# Minibinder changes against a Salinimonas HPt domain-containing protein

The binder covered a mostly helical surface of an HPt domain-containing protein from Salinimonas, where leucine-rich patches lay among charged side chains, many of them arginines. It was an 85-residue minibinder that met this surface mainly through two helices. All structures and binding outcomes here were computed predictions, not experimental observations.

Target sequence, possibly one domain of the protein: MVDMTKVPECELSRRLGGDSTLVRKLLCRFSANLPILIVRLSLAIKSNDASRAKSQITMLEEVAKSIGAADLEDQLSMLRVQLADLPAENPGLLQTDVETIAVNFRQHLEKRFAITPEDRPDSTVL

Starting binder sequence: PFFFGPPPGGFYGDKHYIKKEVVEKIEKLLEQLDKLYEQAQKAYNEYLMADKKNEKKAYRKLQKIEKKINKVARELFKIIQSAPQ

Predicted starting complex, target first:
């Protein structure tokens, strides 16, 4: 059972009228889907599909902004710039950057919203 | 329509609530996304297992599922952007 007594103020909370239950529901669903979102981004990069990759980054940036994760917004913006040069000269470095973003999203959700992977069924890890 | 800045005094301030109909729509869209993400996972696994002959077909299947996800996600985003009411 997760303690939800501290849901921070953020753009998402404000737009949803301060409804912490709804905010948590949305973010739990995002958390559960994060692994496949990361896989989709990695696949777009591996396939040299800059348009798909940028679309995924835009979605993640909107989430990061809505939950007040300014460092994640910056990391995603930097990754977007690196996508201008696909195929990548160092694809392993881009994949490491994607993995770091995933870890940082997980940490933000856990520390700020008390959301862990246990709030959703296990996703297939990729 | 809104100006490019926020409306004066923000969106309805802190004294509003979200209509039950809007909450129900958000929940239905989340259920649709859950199913679509499950389909995407299966399609991704099929892509990983695809030989060279089937690789392009598997990739197109992933793209079709992604388009559906993007459509539902855009609808969800639109609803959130127009709340609260």
């Amino acid at each position: 059972m997760v303690d939800m007594t501290k849901v921070p103020e953020c753009e998402l909370s404000r737009r949803l009228g301060g409804d912490s239950t709804l905010v948590r529901k949305l973010l739990c669903r995002f958390s559960a889907n994060l692994p496949i979102l990361i896989v989709r981004l990695s696949l777009a990069i591996k396939s040299n599909d800059a348009s798909r990759a940028k679309s995924q980054i835009t979605m993640l940036e909107e989430v990061a902004k809505s939950i007040g994760a300014a460092d994640l917004e910056d990391q995603l913006s930097m990754l977007r710039v690196q996508l201008a040069d696909l195929p990548a000269e160092n694809p392993g470095l881009l994949q490491t950057d994607v993995e770091t973003i995933a870890v940082n999203f997980r940490q933000h959700l856990e520390k700020r919203f008390a959301i862990t992977p246990e709030d959703r069924p296990d996703s297939t890890v990729l | 329509p809104f100006f490019f800045g926020p409306p004066p005094g923000g969106f309805y301030g802190d004294k509003h609530y979200i209509k039950k109909e809007v909450v129900e729509k958000i929940e239905k869209l989340l259920e649709q996304l859950d199913k679509l993400y499950e389909q995407a996972q299966k399609a991704y696994n099929e892509y990983l297992m695809a030989d060279k002959k089937n690789e392009k077909k598997a990739y197109r299947k992933l793209q079709k599922i992604e388009k559906k996800i993007n459509k539902v996600a855009r609808e969800l985003f639109k609803i959130i952007q127009s709340a609260p009411q």

Initially, the binder's first helix ran along the target from L22 to L43, while its second reached target residues including R15, R40 and R52. Each mutant was made from, and compared with, the working design, meaning the best one so far.

## A83L

The predicted effect of A83L on affinity was beneficial. In the binder's C-terminal loop, alanine had only grazed target R15. Leucine packed against that arginine and formed a backbone hydrogen bond with it, probably because the longer side chain suited the arginine's nonpolar stem and steadied the loop. A83L entered the working design.

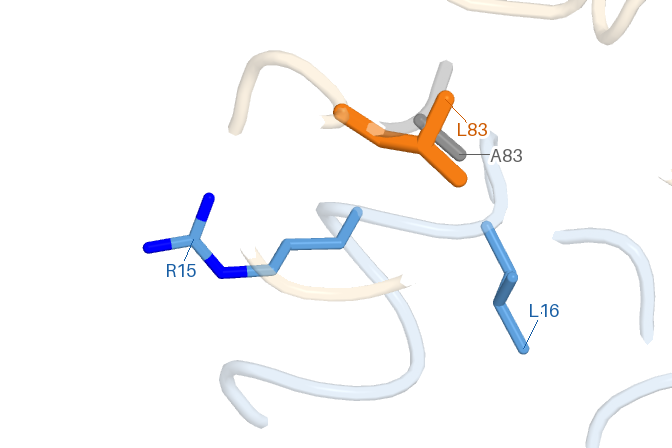
A83L beside target R15 and L16, with the old side chain gray, the new one orange and target residues blue. Throughout, dashed lines are the polar contacts of just the one model drawn; a bond that most other predictions lack is treated as absent in the text.

## Y59L

Y59L probably left the binder holding the target less tightly, according to the prediction. Tyrosine on the second helix had rested against target L43, which leucine hardly reached, and binder Y44 also lost its contact with that residue. The change was dropped.

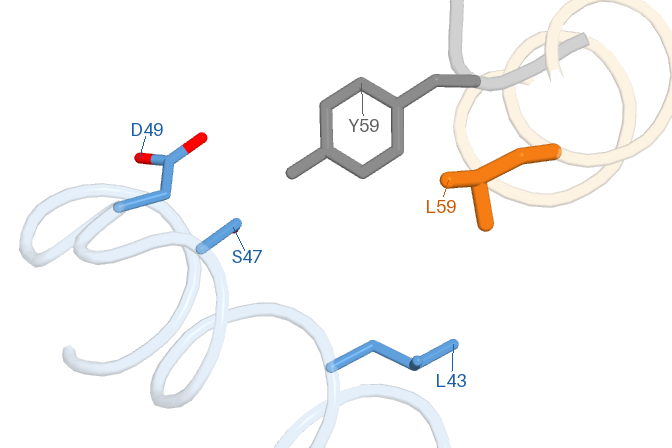
Y59L near target L43, S47 and D49.

## Y59S

With Y59S, the modelled interaction was essentially undisturbed. Serine made no lasting target contact, while binder F11 gained one with target G18. Losing the tyrosine's packing therefore could not alone explain the leucine result, where the disturbance of binder Y44 may have mattered more. The working design kept Y59.

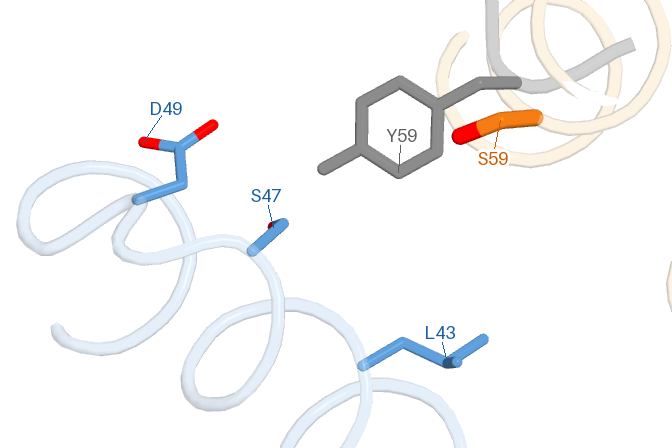
Y59S near target L43, S47 and D49.

## L30V+Q41H+F77Y+P84V

Applied together, L30V+Q41H+F77Y+P84V yielded a looser predicted binder. Binder L30 had spanned target K25, L26 and R29, but the shorter valine reached only R29. Binder H41 and V84 moved closer to target I36 and R15, respectively, and position 77 shifted from target V63 to E62. Binder L76 lost target L26, and binder L83 lost its backbone hydrogen bond. Uncovering target L26 was a plausible cost, although no change was isolated. None was kept.

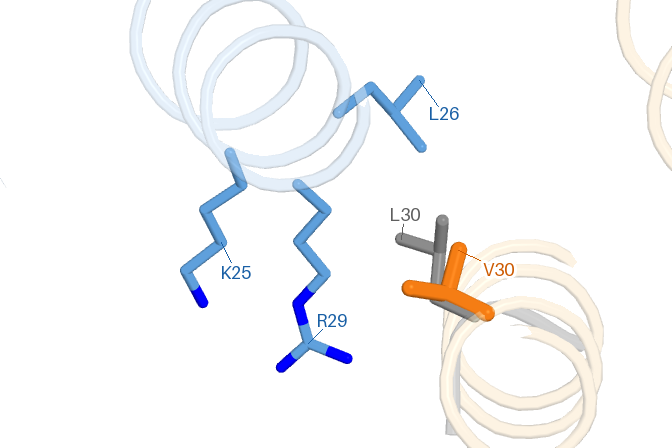
L30V beside target K25, L26 and R29.

## A40F

The computed effect of A40F on affinity was favorable. Alanine on the first helix had scarcely reached target I36, whereas phenylalanine lay against both I36 and R40 of the target. The ring likely filled space between the isoleucine and the arginine's stem. Binder Q81 also gained a hydrogen bond to target R15. A40F joined A83L in the working design.

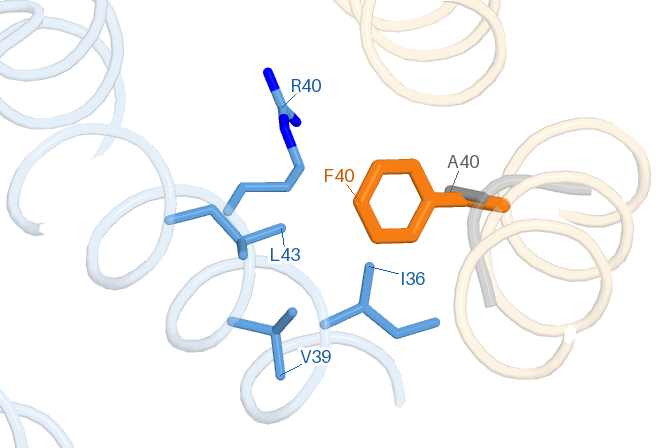
A40F among target I36, V39, R40 and L43.

## K19M

K19M was expected to leave binding about as tight as before. The loop lysine had no stable partner, and methionine found target L16. That added nonpolar contact brought no clear benefit, and the change was not kept.

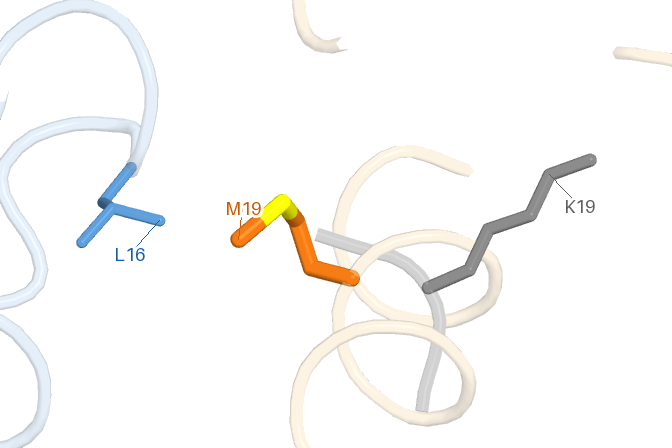
K19M beside target L16.

## L30M

After L30M, the predicted interaction was about as strong as before. Methionine covered target K25, L26 and R29 just as leucine had, consistent with one sufficiently long nonpolar side chain standing in for another. The working design was unchanged.

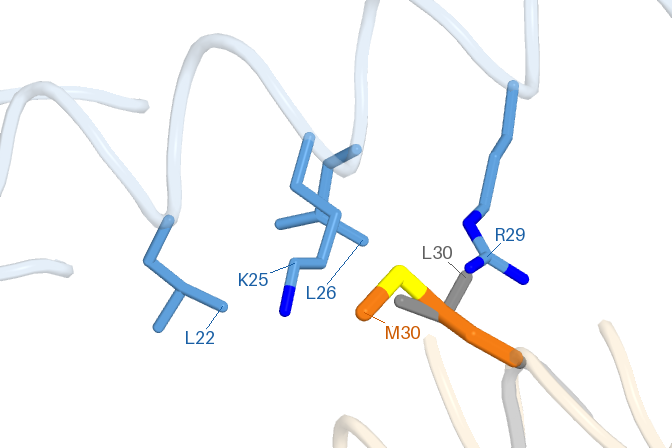
L30M beside target L22, K25, L26 and R29.

## E27Y

E27Y yielded a binder predicted to match the working design. Glutamate's salt bridge with target K25 gave way to tyrosine packing against target L22 and K25, apparently an even trade. The change was not adopted at this step.

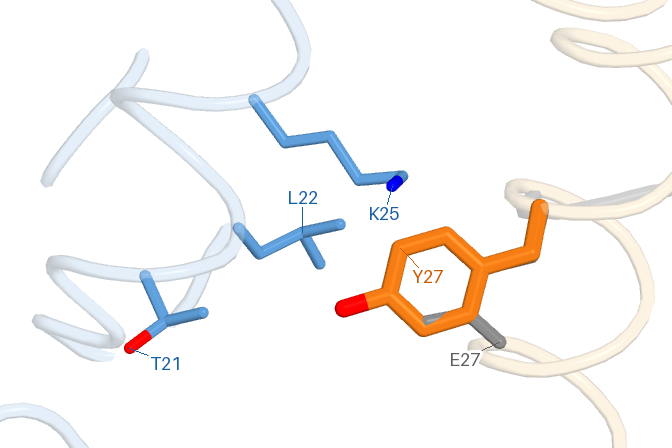
E27Y near target T21, L22 and K25.

## Y12F+Y37F+Y44F+I80L

The predicted effect of Y12F+Y37F+Y44F+I80L on affinity was severely detrimental. Binder F37 and F44 preserved the tyrosines' contacts, but position 12 let go of target K6, V7 and E9. Binder I80 had nestled among target L12, R15 and L26, whereas leucine only skimmed that patch, perhaps because it branches differently. The losses at binder positions 12 and 80 were the likelier causes, but could not be separated. The mutant was discarded.

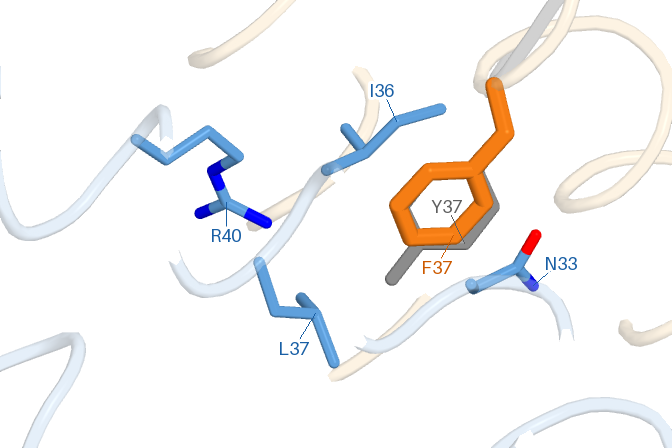
Y37F beside target N33, I36, L37 and R40.

## F11H

F11H probably left binding just as tight, by the prediction. Phenylalanine had leaned on target E9, and histidine found no consistent partner, suggesting that this loop contact contributed little. The binder kept F11.

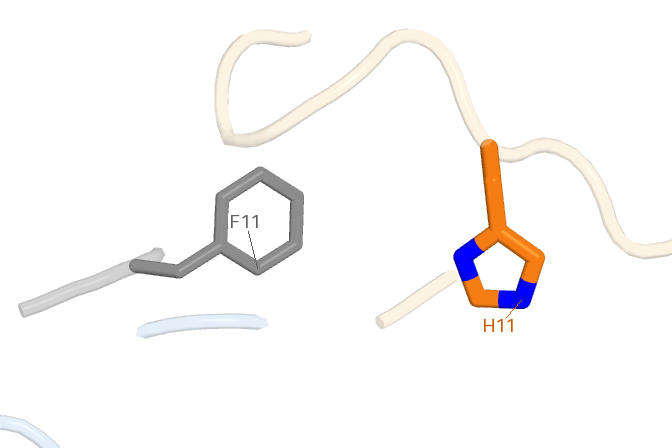
F11H, with the old binder laid onto the new pose and no target residue near enough to draw.

## Y47L+Q63E+F77R+P84D

With Y47L+Q63E+F77R+P84D, the computed interaction was badly undermined. Binder F77 had rested against target E62, while the other three residues had only brushed the target. The mutant could not be placed reliably, so there were no new contacts to show whether the three added charges or the smaller residue at position 47 were responsible. It was dropped.

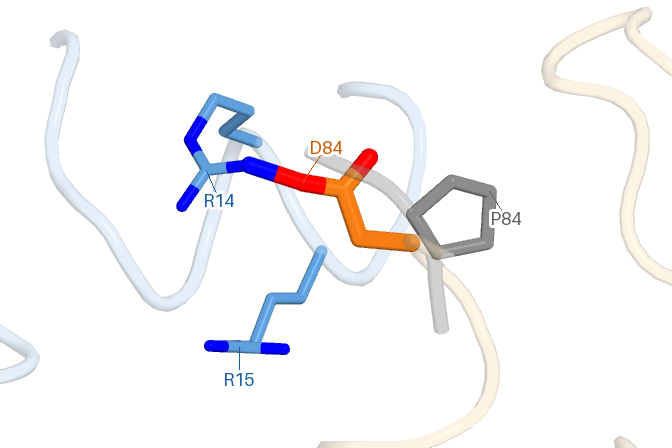
P84D near target R14 and R15.

## F11W+H16M+I69R+Q85R

F11W+H16M+I69R+Q85R yielded a far looser predicted binder. Previously, binder F11 and H16 had met target E9 and G17, binder I69 had lain near target R40, and binder Q85 had hydrogen-bonded to target R14. Putting arginines near arginines may have caused repulsion, but the mutant's placement was too uncertain to tell. None of the changes was retained.

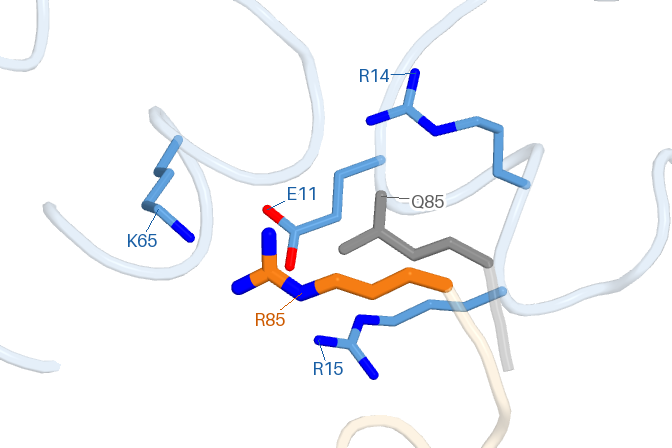
Q85R near target E11, R14, R15 and K65.

## E27Y+L30M+Y37F+F77M

The modelled effect of E27Y+L30M+Y37F+F77M on affinity was beneficial. Binder Y27 again traded a salt bridge for packing against target L22 and K25, while binder M30 and F37 kept their predecessors' partners. The flexible M77 reached target M59 as well as E62, and binder Q81 switched a hydrogen bond from target R15 to E62.

Because E27Y and L30M had each been neutral and Y37F added no contacts, F77M was a plausible contributor, though the changes may have acted jointly. All four entered the working design.

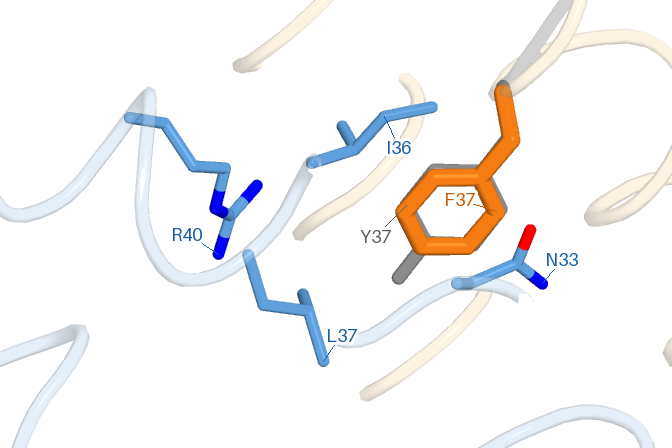
Y37F beside target N33, I36, L37 and R40.

## K19M on the updated working design

K19M was again expected to leave binding about equally tight. This time neither lysine nor methionine held a target contact, suggesting a peripheral position. The binder kept K19.

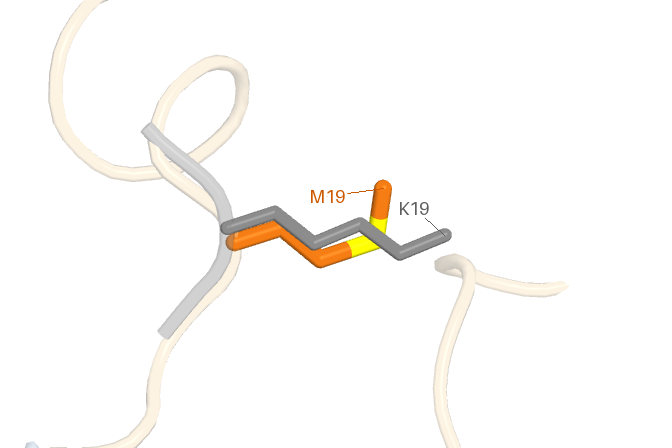
K19M, with no target residue near enough to draw.

## F40W

Under F40W, the predicted interaction was largely undisturbed. Tryptophan covered target I36, V39 and R40, as phenylalanine did in the working design, so the larger ring found no new partner. Elsewhere, binder I80 lost target L26 and binder Q81 lost its hydrogen bond to target E62. Phenylalanine stayed.

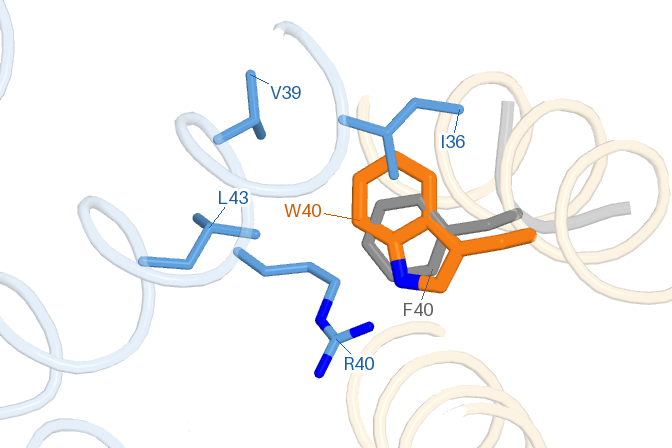
F40W among target I36, V39, R40 and L43.

## Y27E+M30Y+N70Y+Q85E

Y27E+M30Y+N70Y+Q85E yielded a binder computed to hold more loosely. Binder E27 regained its salt bridge with target K25, and binder Y30 left that lysine while hydrogen-bonding to the backbone of target L26. Position 70 exchanged a hydrogen bond to target R40 for packing against target S55 and M59. Binder E85 formed salt bridges with target R14 and R15, but sat near the like-charged target E11.

Meanwhile, binder I26 and I80 lost their contacts with target leucines, which may have outweighed the new salt bridges. The mutant was set aside.

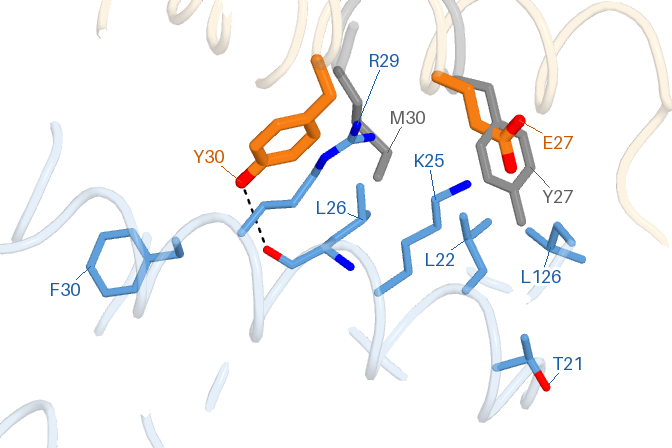
M30Y and Y27E near target L22, K25, L26 and R29.

## K15R+F37L+Y44F+I69F

The predicted effect of K15R+F37L+Y44F+I69F on affinity was strongly detrimental. The binder's new R15 formed a salt bridge with target E9, and its F69 reached target L37 and R40. However, binder position 37 lost target L37, and position 44 lost target L43. Thinner packing along the first helix may have been the cost, although Y44F had kept its contacts in an earlier mutant and no single change could be blamed. None was kept.

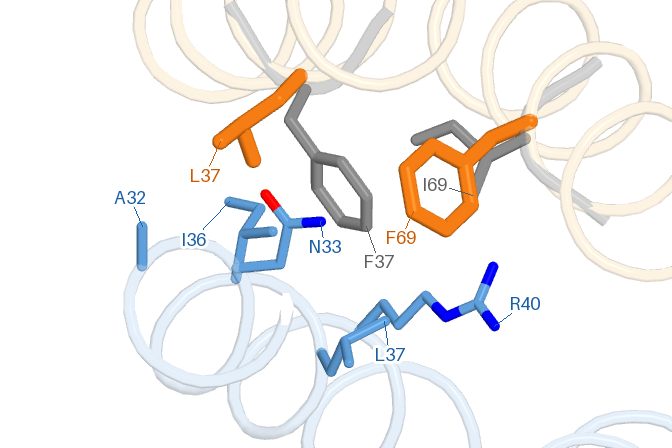
F37L and I69F near target N33, I36, L37 and R40.

## The final design

The best design carried E27Y+L30M+Y37F+A40F+F77M+A83L. It was predicted to bind far better than the starting binder, with a confidently modelled interface.

Final binder sequence: PFFFGPPPGGFYGDKHYIKKEVVEKIYKLMEQLDKLFEQFQKAYNEYLMADKKNEKKAYRKLQKIEKKINKVARELMKIIQSLPQ

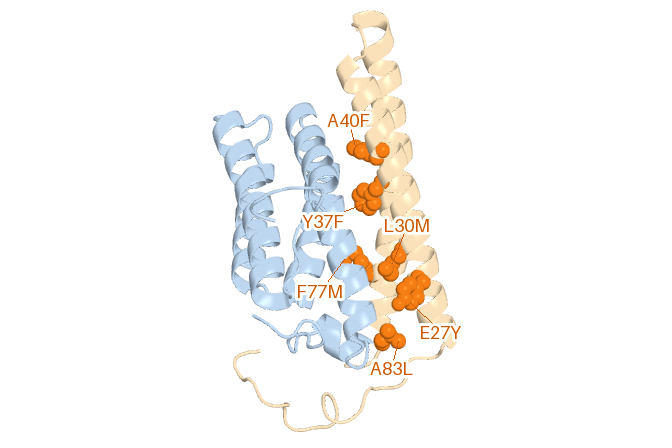
The final complex, with the target pale blue, the binder pale orange and side chains differing from the start as orange spheres.

## What this target wanted from a binder

The predictions favored extending nonpolar packing where small residues fell short. The clearest cases were leucine at binder position 83, against target R15, and an aromatic ring at 40, over target I36, V39 and R40.

The favored interface also used leucine or methionine at binder position 30, aromatic rings at 37 and 44, and isoleucine at 80. Tyrosine at 27 and methionine at 77 belonged to a beneficial combination. Around this core, binder D34, E66 and R74 formed salt bridges with target R29, R52 and E62, respectively, and binder N70 hydrogen-bonded to target R40, though none of these polar pairs was tested alone. Binder positions 11 and 19 tolerated the single changes tried.

The predictions disfavored leucine at binder position 59, although serine was tolerated. Less certainly, since these changes came in groups, they argued against shortening binder residues 30 or 37, reshaping I80, placing arginines near the target's own, and gaining salt bridges at the expense of packing on the target's leucines.